Reshaping a nanobody against Christensenella HPr

The starting design is a nanobody that sits with all three CDR loops against one patch of the phosphocarrier protein HPr from Christensenella.

Target sequence: MICKTMKIKNNVGLHARPVSVIAAEAQKYCSEISLKHGCDAVSAKSSVKLLSLCVGAGHTVELICDGPDEKIAMEQLTKVFEHINEEN

Starting nanobody: EVQLVESGGGLVQPGGSLRLSCAASGRTSSILIIGWFRQAPGKGRELVASIYIREPTEYYPDSVEGRFTISRDNAKRMVYLQMNSLRAEDTAVYYCAAWRPGKRGGRADYWGQGTQVTVSS

The two are predicted to dock like this:
């Protein structure tokens, strides 16, 4: 299991477009992948569940990868979050 | 259906080496990852290595990195675990496992029967 904390720096937070990109990437991996915001954690493989976290600009989230490809899943998803943050 | 058959277990002295084999058969085209778990008596199953079938990507947890090497031979549908510098705490039943990609993830879809590895003087 690998956990990593990230700050969401874009101006609008994790709205429909960012969550669709995250979910599509997460679905490539065999690991269980979760995003945690506050006390709530959901599967990062579901854009609907990601939207339900209500992650806003400047909020901090925890990405959790647990499985046989957790290392590369974390590496690639970190790049996705970096790209989302760069688009602001 | 996928079948996984482990072999190569046995008794070895501390500091010794052993190579495990996992033969995969059946409908293997959907398999993305094959890996090895171990289970010592009274303990849960622990992943020790995994490898992508179509890409040169391996994963090792920190507890075994540097001593174990996973490899594959796709023409033979074989996955191997080379275990070096073996210790008494490596004594366990070793299981081959296989994963398909999926929206839920985490759990292996197929398991072998297991092979015993005993590290003892």
């Amino acid at each position: 299991m690998i956990c990593k904390t990230m700050k969401i720096k874009n101006n609008v937070g994790l709205h429909a477009r960012p969550v669709s990109v995250i979910a599509a990437e997460a679905q490539k991996y065999c690991s269980e992948i979760s995003l945690k915001h506050g006390c709530d954690a959901v599967s990062a493989k579901s854009s609907v569940k990601l939207l339900s976290l209500c992650v806003g600009a400047g909020h901090t989230v925890e990405l959790i990868c647990d499985g046989p490809d957790e290392k590369i899943a974390m590496e690639q998803l970190t790049k996705v979050f970096e790209h989302i943050n760069e688009e602001n | 259906e996928v079948q996984l058959v482990e072999s190569g277990g046995g008794l070895v002295q501390p500091g010794g080496s052993l190579r495990l084999s996992c033969a995969a058969s059946g409908r293997t085209s959907s398999i993305l990852i094959i890996g090895w778990f171990r289970q010592a008596p009274g303990k849960g199953r622990e992943l020790v290595a995994s490898i992508y079938i179509r890409e040169p990507t391996e994963y090792y947890p920190d507890s075994v990195e540097g001593r174990f090497t996973i490899s594959r031979d796709n023409a033979k549908r074989m996955v191997y675990l080379q275990m070096n510098s073996l210790r008494a705490e490596d004594t366990a039943v070793y299981y081959c496992a296989a994963w398909r990609p999926g929206k839920r993830g985490g759990r292996a879809d197929y398991w072998g029967q297991g092979t015993q590895v005993t590290v003892s003087s």

Numbering runs sequentially along each chain and follows no antibody scheme. The nanobody's Leu32, Ile33 and Trp99 gather around target Cys30, with the latter two also covering Pro68. In CDR2, Ser50 hydrogen-bonds to the backbone of target Pro68, Tyr52 to Asp69, and Tyr59 to Glu70. In CDR3, Lys103 rests on target Gln27, while the backbones of Gly102 and Gly106 hydrogen-bond to Lys45 and Cys30, respectively.

Every structure and every change in binding described here is predicted, not measured. Each step makes substitutions in the template, meaning the best nanobody so far, and is compared with it.

What happens on changing isoleucine 33 to asparagine and glycine 106 to serine? The result is a large predicted loss. No reliable pose emerges, so the new contacts are unknown. Ile33 covers target Cys30, Pro68 and Asp69, a job that may suit polar asparagine poorly, while serine could crowd the backbone hydrogen bond from Gly106 to Cys30. Either could be responsible.

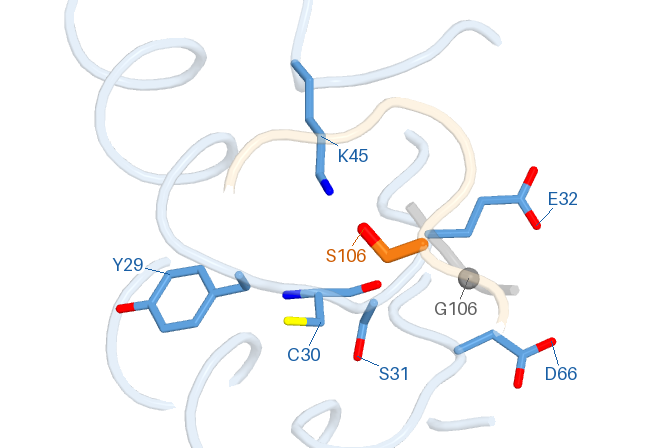
Glycine 106 to serine, laid onto the earlier pose near target Cys30, Ser31 and Glu32; in the close-ups, old side chains are gray, new ones orange and target residues blue. Only one of the repeated predictions is pictured each time, with dashes for its possible hydrogen bonds; a bond that most other predictions lack is treated as absent in the text.

How does leucine 32 to arginine fare? It is predicted to be beneficial. Both side chains lie against target Cys30, so the contacts do not explain the gain. Arginine's long stem can perhaps do leucine's packing while its charged tip faces water. The template now carries Arg32.

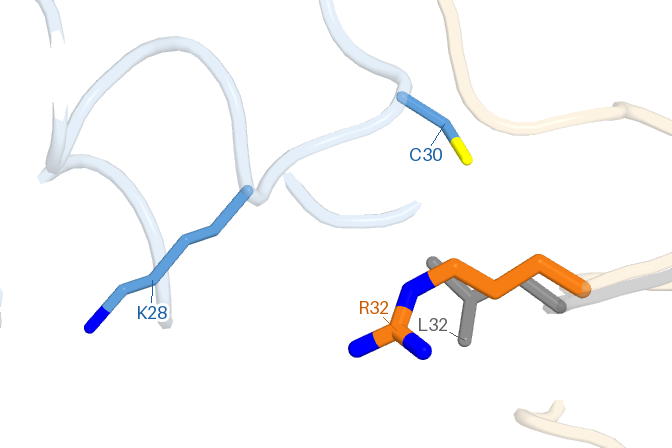
Leucine 32 to arginine, beside target Lys28 and Cys30.

What about isoleucine 33 to leucine with tyrosine 59 to phenylalanine? This variant is predicted to bind more weakly. Leu33 keeps target Pro68 and Asp69 but leaves Cys30. Phe59, lacking a hydroxyl, gives up the hydrogen bond to target Glu70 and shifts from Glu70 and Lys71 to Asp69 and Ile72. The nanobody's Leu47 also replaces Ser50 in packing against Pro68. Both substitutions disturb contacts, so neither can be singled out.

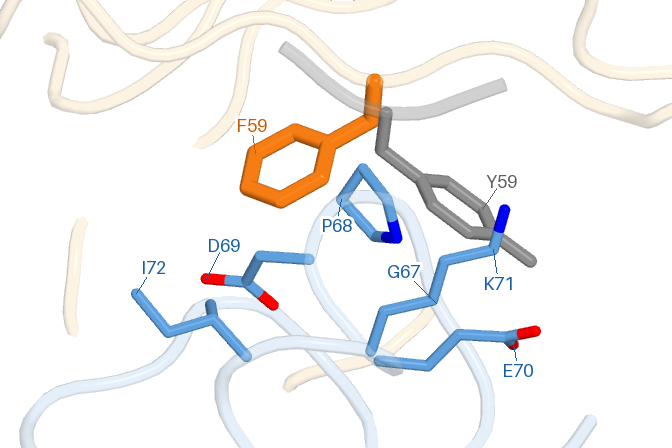
Tyrosine 59 to phenylalanine, beside the target stretch from Gly67 to Ile72.

And if isoleucine 33 to leucine comes with lysine 103 to valine? A large loss is predicted. Here Leu33 retains isoleucine's partners, Val103 only grazes target Ser43 and Lys45, as lysine does in the template, and the nanobody's Leu47 gains contact with Pro68. These contacts leave the loss unexplained.

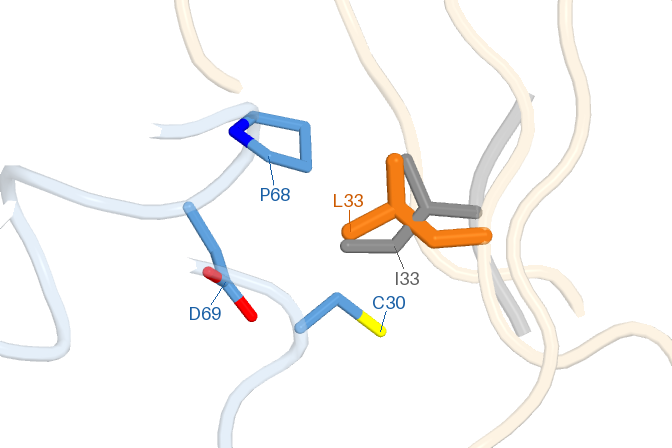
Isoleucine 33 to leucine, beside target Cys30, Pro68 and Asp69.

What comes of arginine 32 to isoleucine and lysine 103 to glutamate? Together they are predicted to be deleterious. Ile32 still lies on target Cys30, and Glu103 hydrogen-bonds to Ser43 and settles against Lys45, a plausible partner for an acid. Meanwhile the nanobody's Gly106 loses its backbone bond to Cys30. An attractive new contact does not guarantee a better design overall.

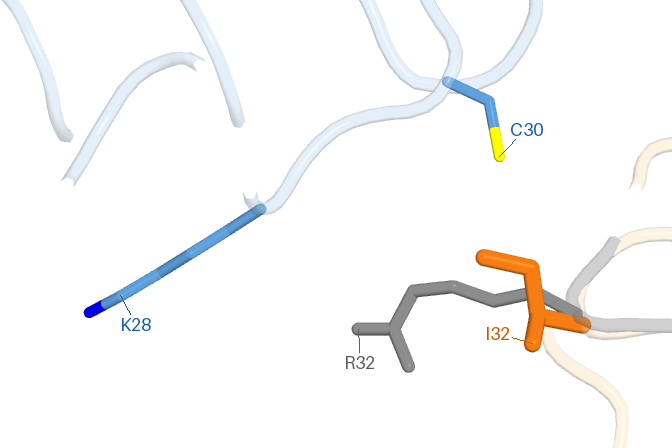
Arginine 32 to isoleucine, beside target Lys28 and Cys30.

How does the design respond to arginine 104 to threonine and glycine 105 to serine? It is predicted to bind more tightly. Old and new residues alike only brush the target around Glu32, and the backbone bond from the nanobody's Gly106 to Cys30 disappears, so contacts offer no explanation. Serine may steady the loop, or removing arginine may ease repulsion from target Lys45. Both substitutions join Arg32 in the template.

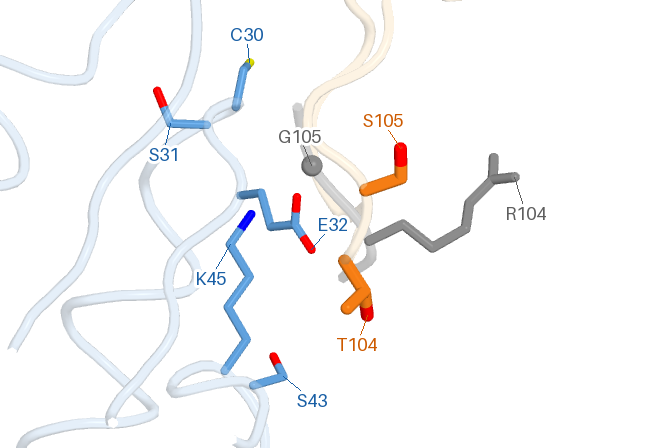
Arginine 104 to threonine and glycine 105 to serine, near target Glu32, Ser43 and Lys45.

What follows from tryptophan 99 to tyrosine and glycine 106 to methionine? The predicted loss is large, and no dependable pose is found. Trp99 spans target Cys30 and Pro68, which a smaller ring may cover less well. Gly106 now lies in light contact with target Cys30, Ser31, Glu32, Asp66 and Pro68, where methionine may not fit.

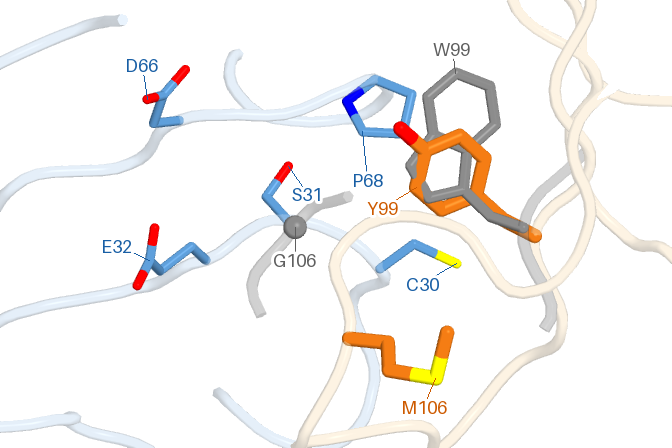
Tryptophan 99 to tyrosine and glycine 106 to methionine, near target Cys30, Glu32 and Pro68.

What is the effect of tyrosine 52 to phenylalanine with glycine 106 to valine? The pair is predicted to be strongly deleterious. The pose is too uncertain to read. Phenylalanine lacks the hydroxyl that Tyr52 can offer target Asp69, and branched valine restricts a backbone that glycine leaves free, so both are plausible causes.

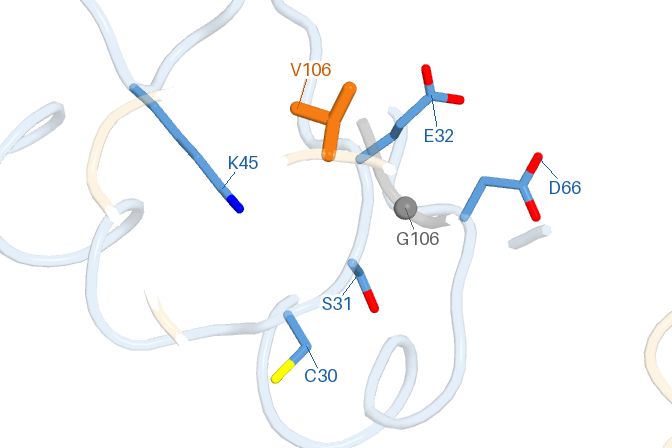
Glycine 106 to valine, near target Cys30, Ser31, Glu32 and Asp66.

Where do threonine 57 to alanine and tyrosine 59 to alanine lead? They bring a predicted loss. Thr57 packs against target Ile72, which Ala57 hardly reaches. Ala59 gives up tyrosine's hydrogen bond to Glu70 and its packing on Glu70 and Lys71, merely skimming Pro68. The nanobody's Tyr52 picks up Ile72, but that apparently cannot make up for the surface removed.

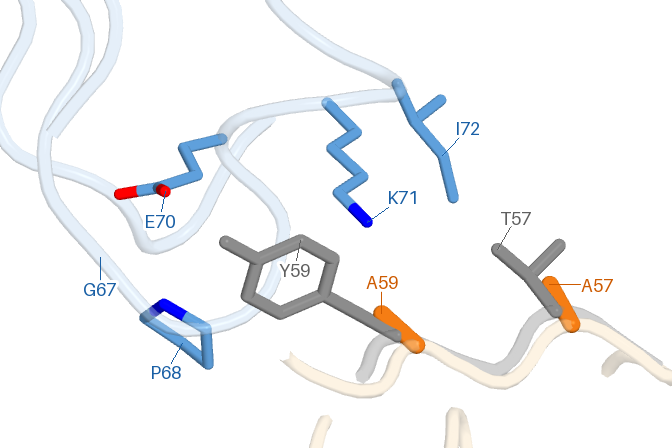
Threonine 57 to alanine and tyrosine 59 to alanine, near target Glu70, Lys71 and Ile72.

How do isoleucine 33 to arginine and tyrosine 52 to tryptophan perform? The variant is predicted to bind much more weakly. It has no trustworthy pose. Arginine puts a long, charged side chain where isoleucine fits against target Cys30 and Pro68, and tryptophan replaces the phenol that bonds to Asp69. Either could upset these neighboring contacts.

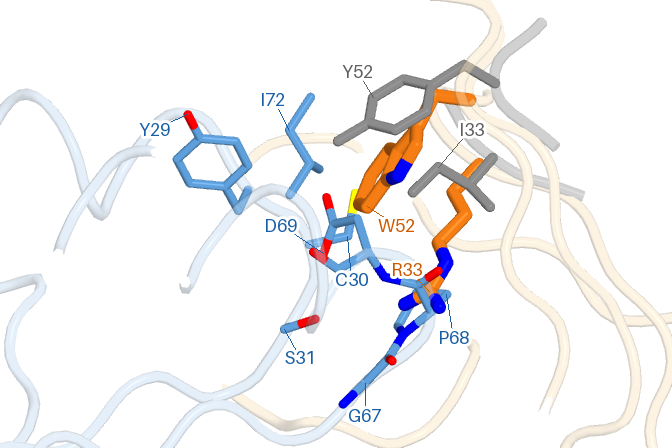
Isoleucine 33 to arginine and tyrosine 52 to tryptophan, laid onto the earlier pose near target Cys30, Pro68 and Asp69.

What about arginine 32 to serine together with tyrosine 52 to leucine? This gives a large predicted loss, with no settled pose. Serine offers little to replace arginine's packing on target Cys30, and leucine's side chain cannot hydrogen-bond to Asp69. Their shares of the loss cannot be separated.

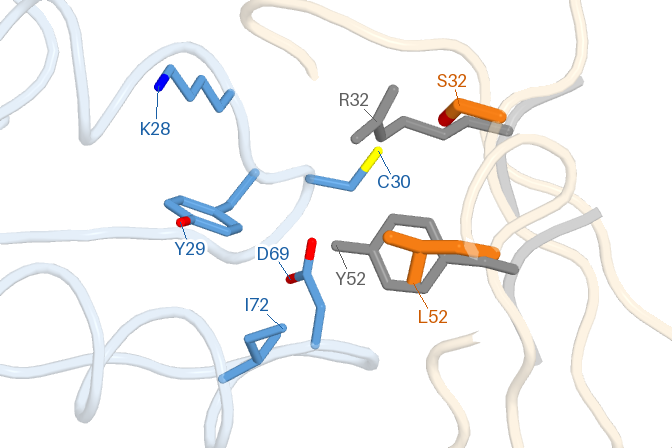
Arginine 32 to serine and tyrosine 52 to leucine, near target Cys30 and Asp69.

What does tyrosine 59 to glutamate do alone? It is predicted to be roughly neutral. In place of tyrosine's hydrogen bond to target Glu70, Glu59 bonds to the backbone of Glu70, Lys71 and Ile72 and packs against Asp69 and Lys71. The backbone of the nanobody's Tyr60 also gains a bond to Lys71. These target residues begin a helix, where exposed backbone NH groups suit a carboxylate. The exchange appears to be an even one, and the template keeps Tyr59.

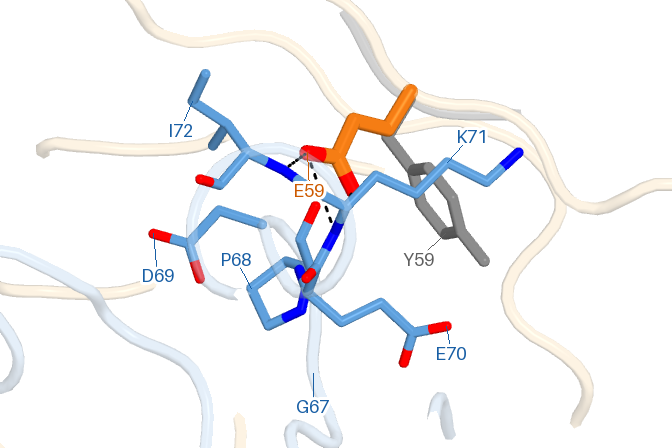
Tyrosine 59 to glutamate, beside target Asp69, Glu70, Lys71 and Ile72.

What if the changes are arginine 32 to isoleucine and tyrosine 59 to arginine? Binding is predicted to be far weaker, and the nanobody cannot be placed reliably. Ile32 gives up the arginine favored earlier beside target Cys30. Arg59 replaces the tyrosine bonded to Glu70 and may be poorly matched to the positive end of the helix and to Lys71, though its effect is not isolated.

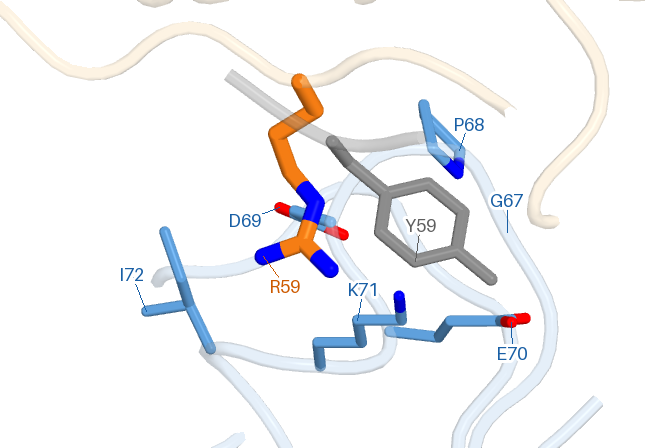
Tyrosine 59 to arginine, near target Glu70, Lys71 and Ile72.

How do lysine 103 to valine and glycine 106 to serine work together? They are predicted to be highly deleterious. In the current template, the backbone of Lys103 hydrogen-bonds to target Lys45; Val103 loses that bond and lies against Gln27. Ser106 presses on Ser31 and Glu32, which glycine only skims. CDR3 seems to sit differently, though either substitution could be the cause.

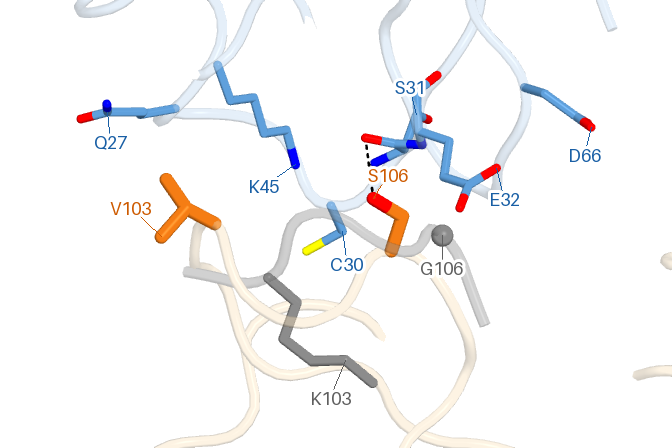
Lysine 103 to valine and glycine 106 to serine, near target Gln27, Ser31, Glu32 and Lys45.

What results from serine 105 to aspartate and glycine 106 to leucine? A large loss is predicted, without a credible pose. Ser105 lightly touches target Cys30 and Glu32, so aspartate could bring like charges together. Leucine, meanwhile, adds bulk where glycine lies close to the target surface.

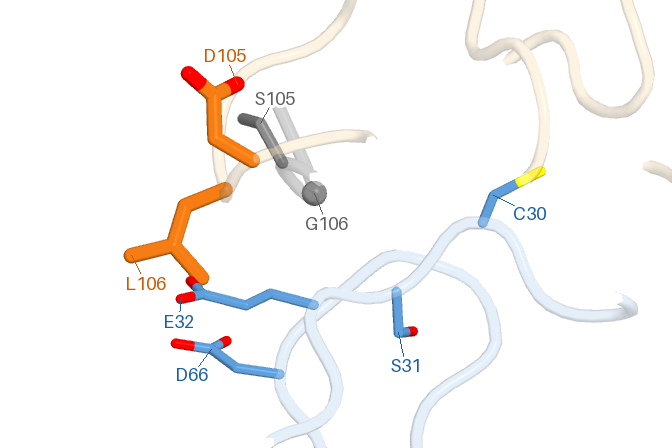
Serine 105 to aspartate and glycine 106 to leucine, near target Cys30, Glu32 and Asp66.

How does tyrosine 52 to tryptophan fare by itself? The predicted loss is large. Trp52 still packs against target Asp69 and adds Tyr29, but the hydrogen bond to Asp69 is gone. This single substitution suggests that tyrosine's hydroxyl and fit matter more than extra aromatic surface, which agrees with the paired results for phenylalanine and leucine.

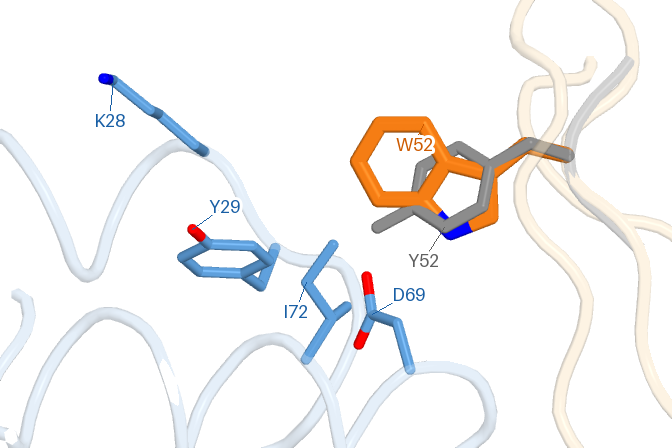
Tyrosine 52 to tryptophan, beside target Tyr29 and Asp69.

What happens with lysine 103 to arginine and glycine 106 to isoleucine? This design is predicted to bind far more weakly. Arg103 preserves both the positive charge and the backbone bond to target Lys45, while Ile106 puts a hydrophobic group against acidic Glu32 and Asp66. Suspicion therefore falls on Ile106, although the step does not isolate it.

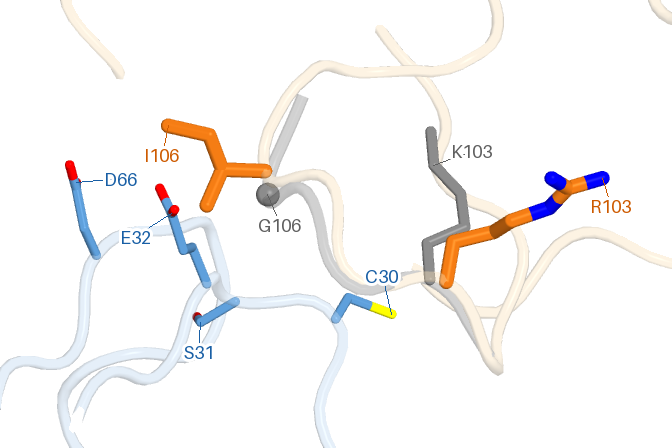
Lysine 103 to arginine and glycine 106 to isoleucine, near target Glu32 and Asp66.

What comes of threonine 57 to isoleucine with tyrosine 59 to glutamate? The outcome is a predicted gain. Glu59 again trades tyrosine's contacts for bonds to the backbone of target Glu70, Lys71 and Ile72, and the nanobody's Tyr60 again bonds to Lys71. Since Glu59 alone is about neutral, Ile57 seems to tip the balance, at least in its company. The contacts do not show why, as Ile57 has only slight contact with target Ile72, where threonine packs against it. Both substitutions are kept.

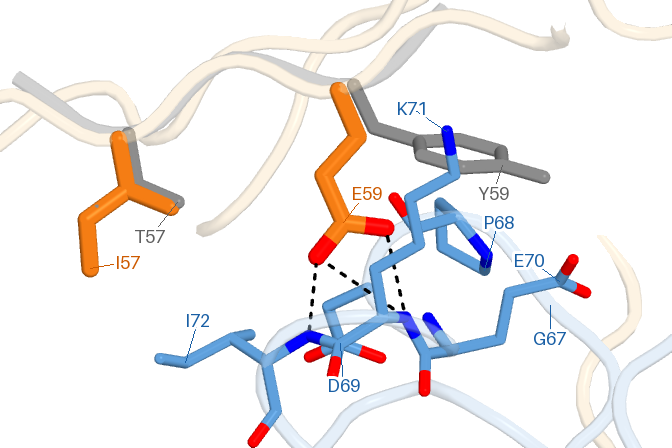
Threonine 57 to isoleucine and tyrosine 59 to glutamate, near target Glu70, Lys71 and Ile72.

This design is the best overall. It carries Arg32, Ile57, Glu59, Thr104 and Ser105, and is predicted to bind much more tightly than the starting nanobody. Its interface is modelled with confidence and includes framework contacts: Leu47 against target Pro68, and Glu65 in a salt bridge with Lys71.

Final nanobody: EVQLVESGGGLVQPGGSLRLSCAASGRTSSIRIIGWFRQAPGKGRELVASIYIREPIEEYPDSVEGRFTISRDNAKRMVYLQMNSLRAEDTAVYYCAAWRPGKTSGRADYWGQGTQVTVSS

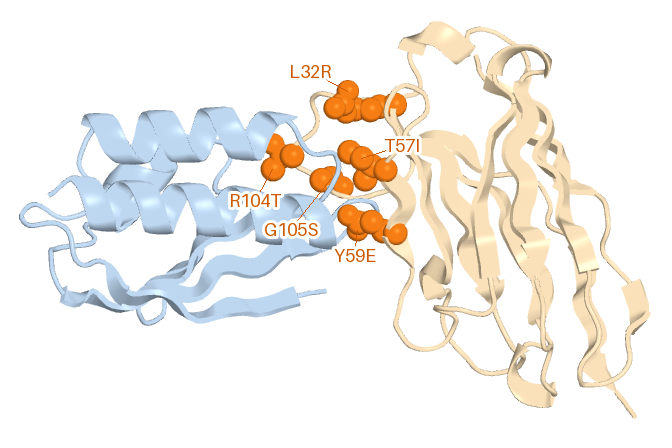
The whole final complex, with the target pale blue, the nanobody pale orange and side chains that differ from the start as orange spheres.

For this target, the predictions favor hydrophobic cover over Cys30 and Pro68, supplied by the nanobody's Ile33 and Trp99, with arginine preferred to leucine at position 32. Around that core they favor well-placed hydrogen bonds: Ser50 to the backbone of target Pro68, Tyr52 to Asp69, and the Lys103 backbone to Lys45. At the start of the target's helix, nanobody position 59 can use tyrosine or glutamate, with glutamate alongside Ile57 doing best. In CDR3, the small polar pair Thr104 and Ser105 is preferred.

The predictions argue against replacing the nanobody's Tyr52, even with another aromatic, and against adding a side chain at Gly106. Every variant at 106 brings a large predicted loss, although each also carries a second substitution. The same caveat applies to replacing Ile33, Trp99 or Lys103, and to putting alanine, phenylalanine or arginine at 59, all of which appear only in designs predicted to bind more weakly.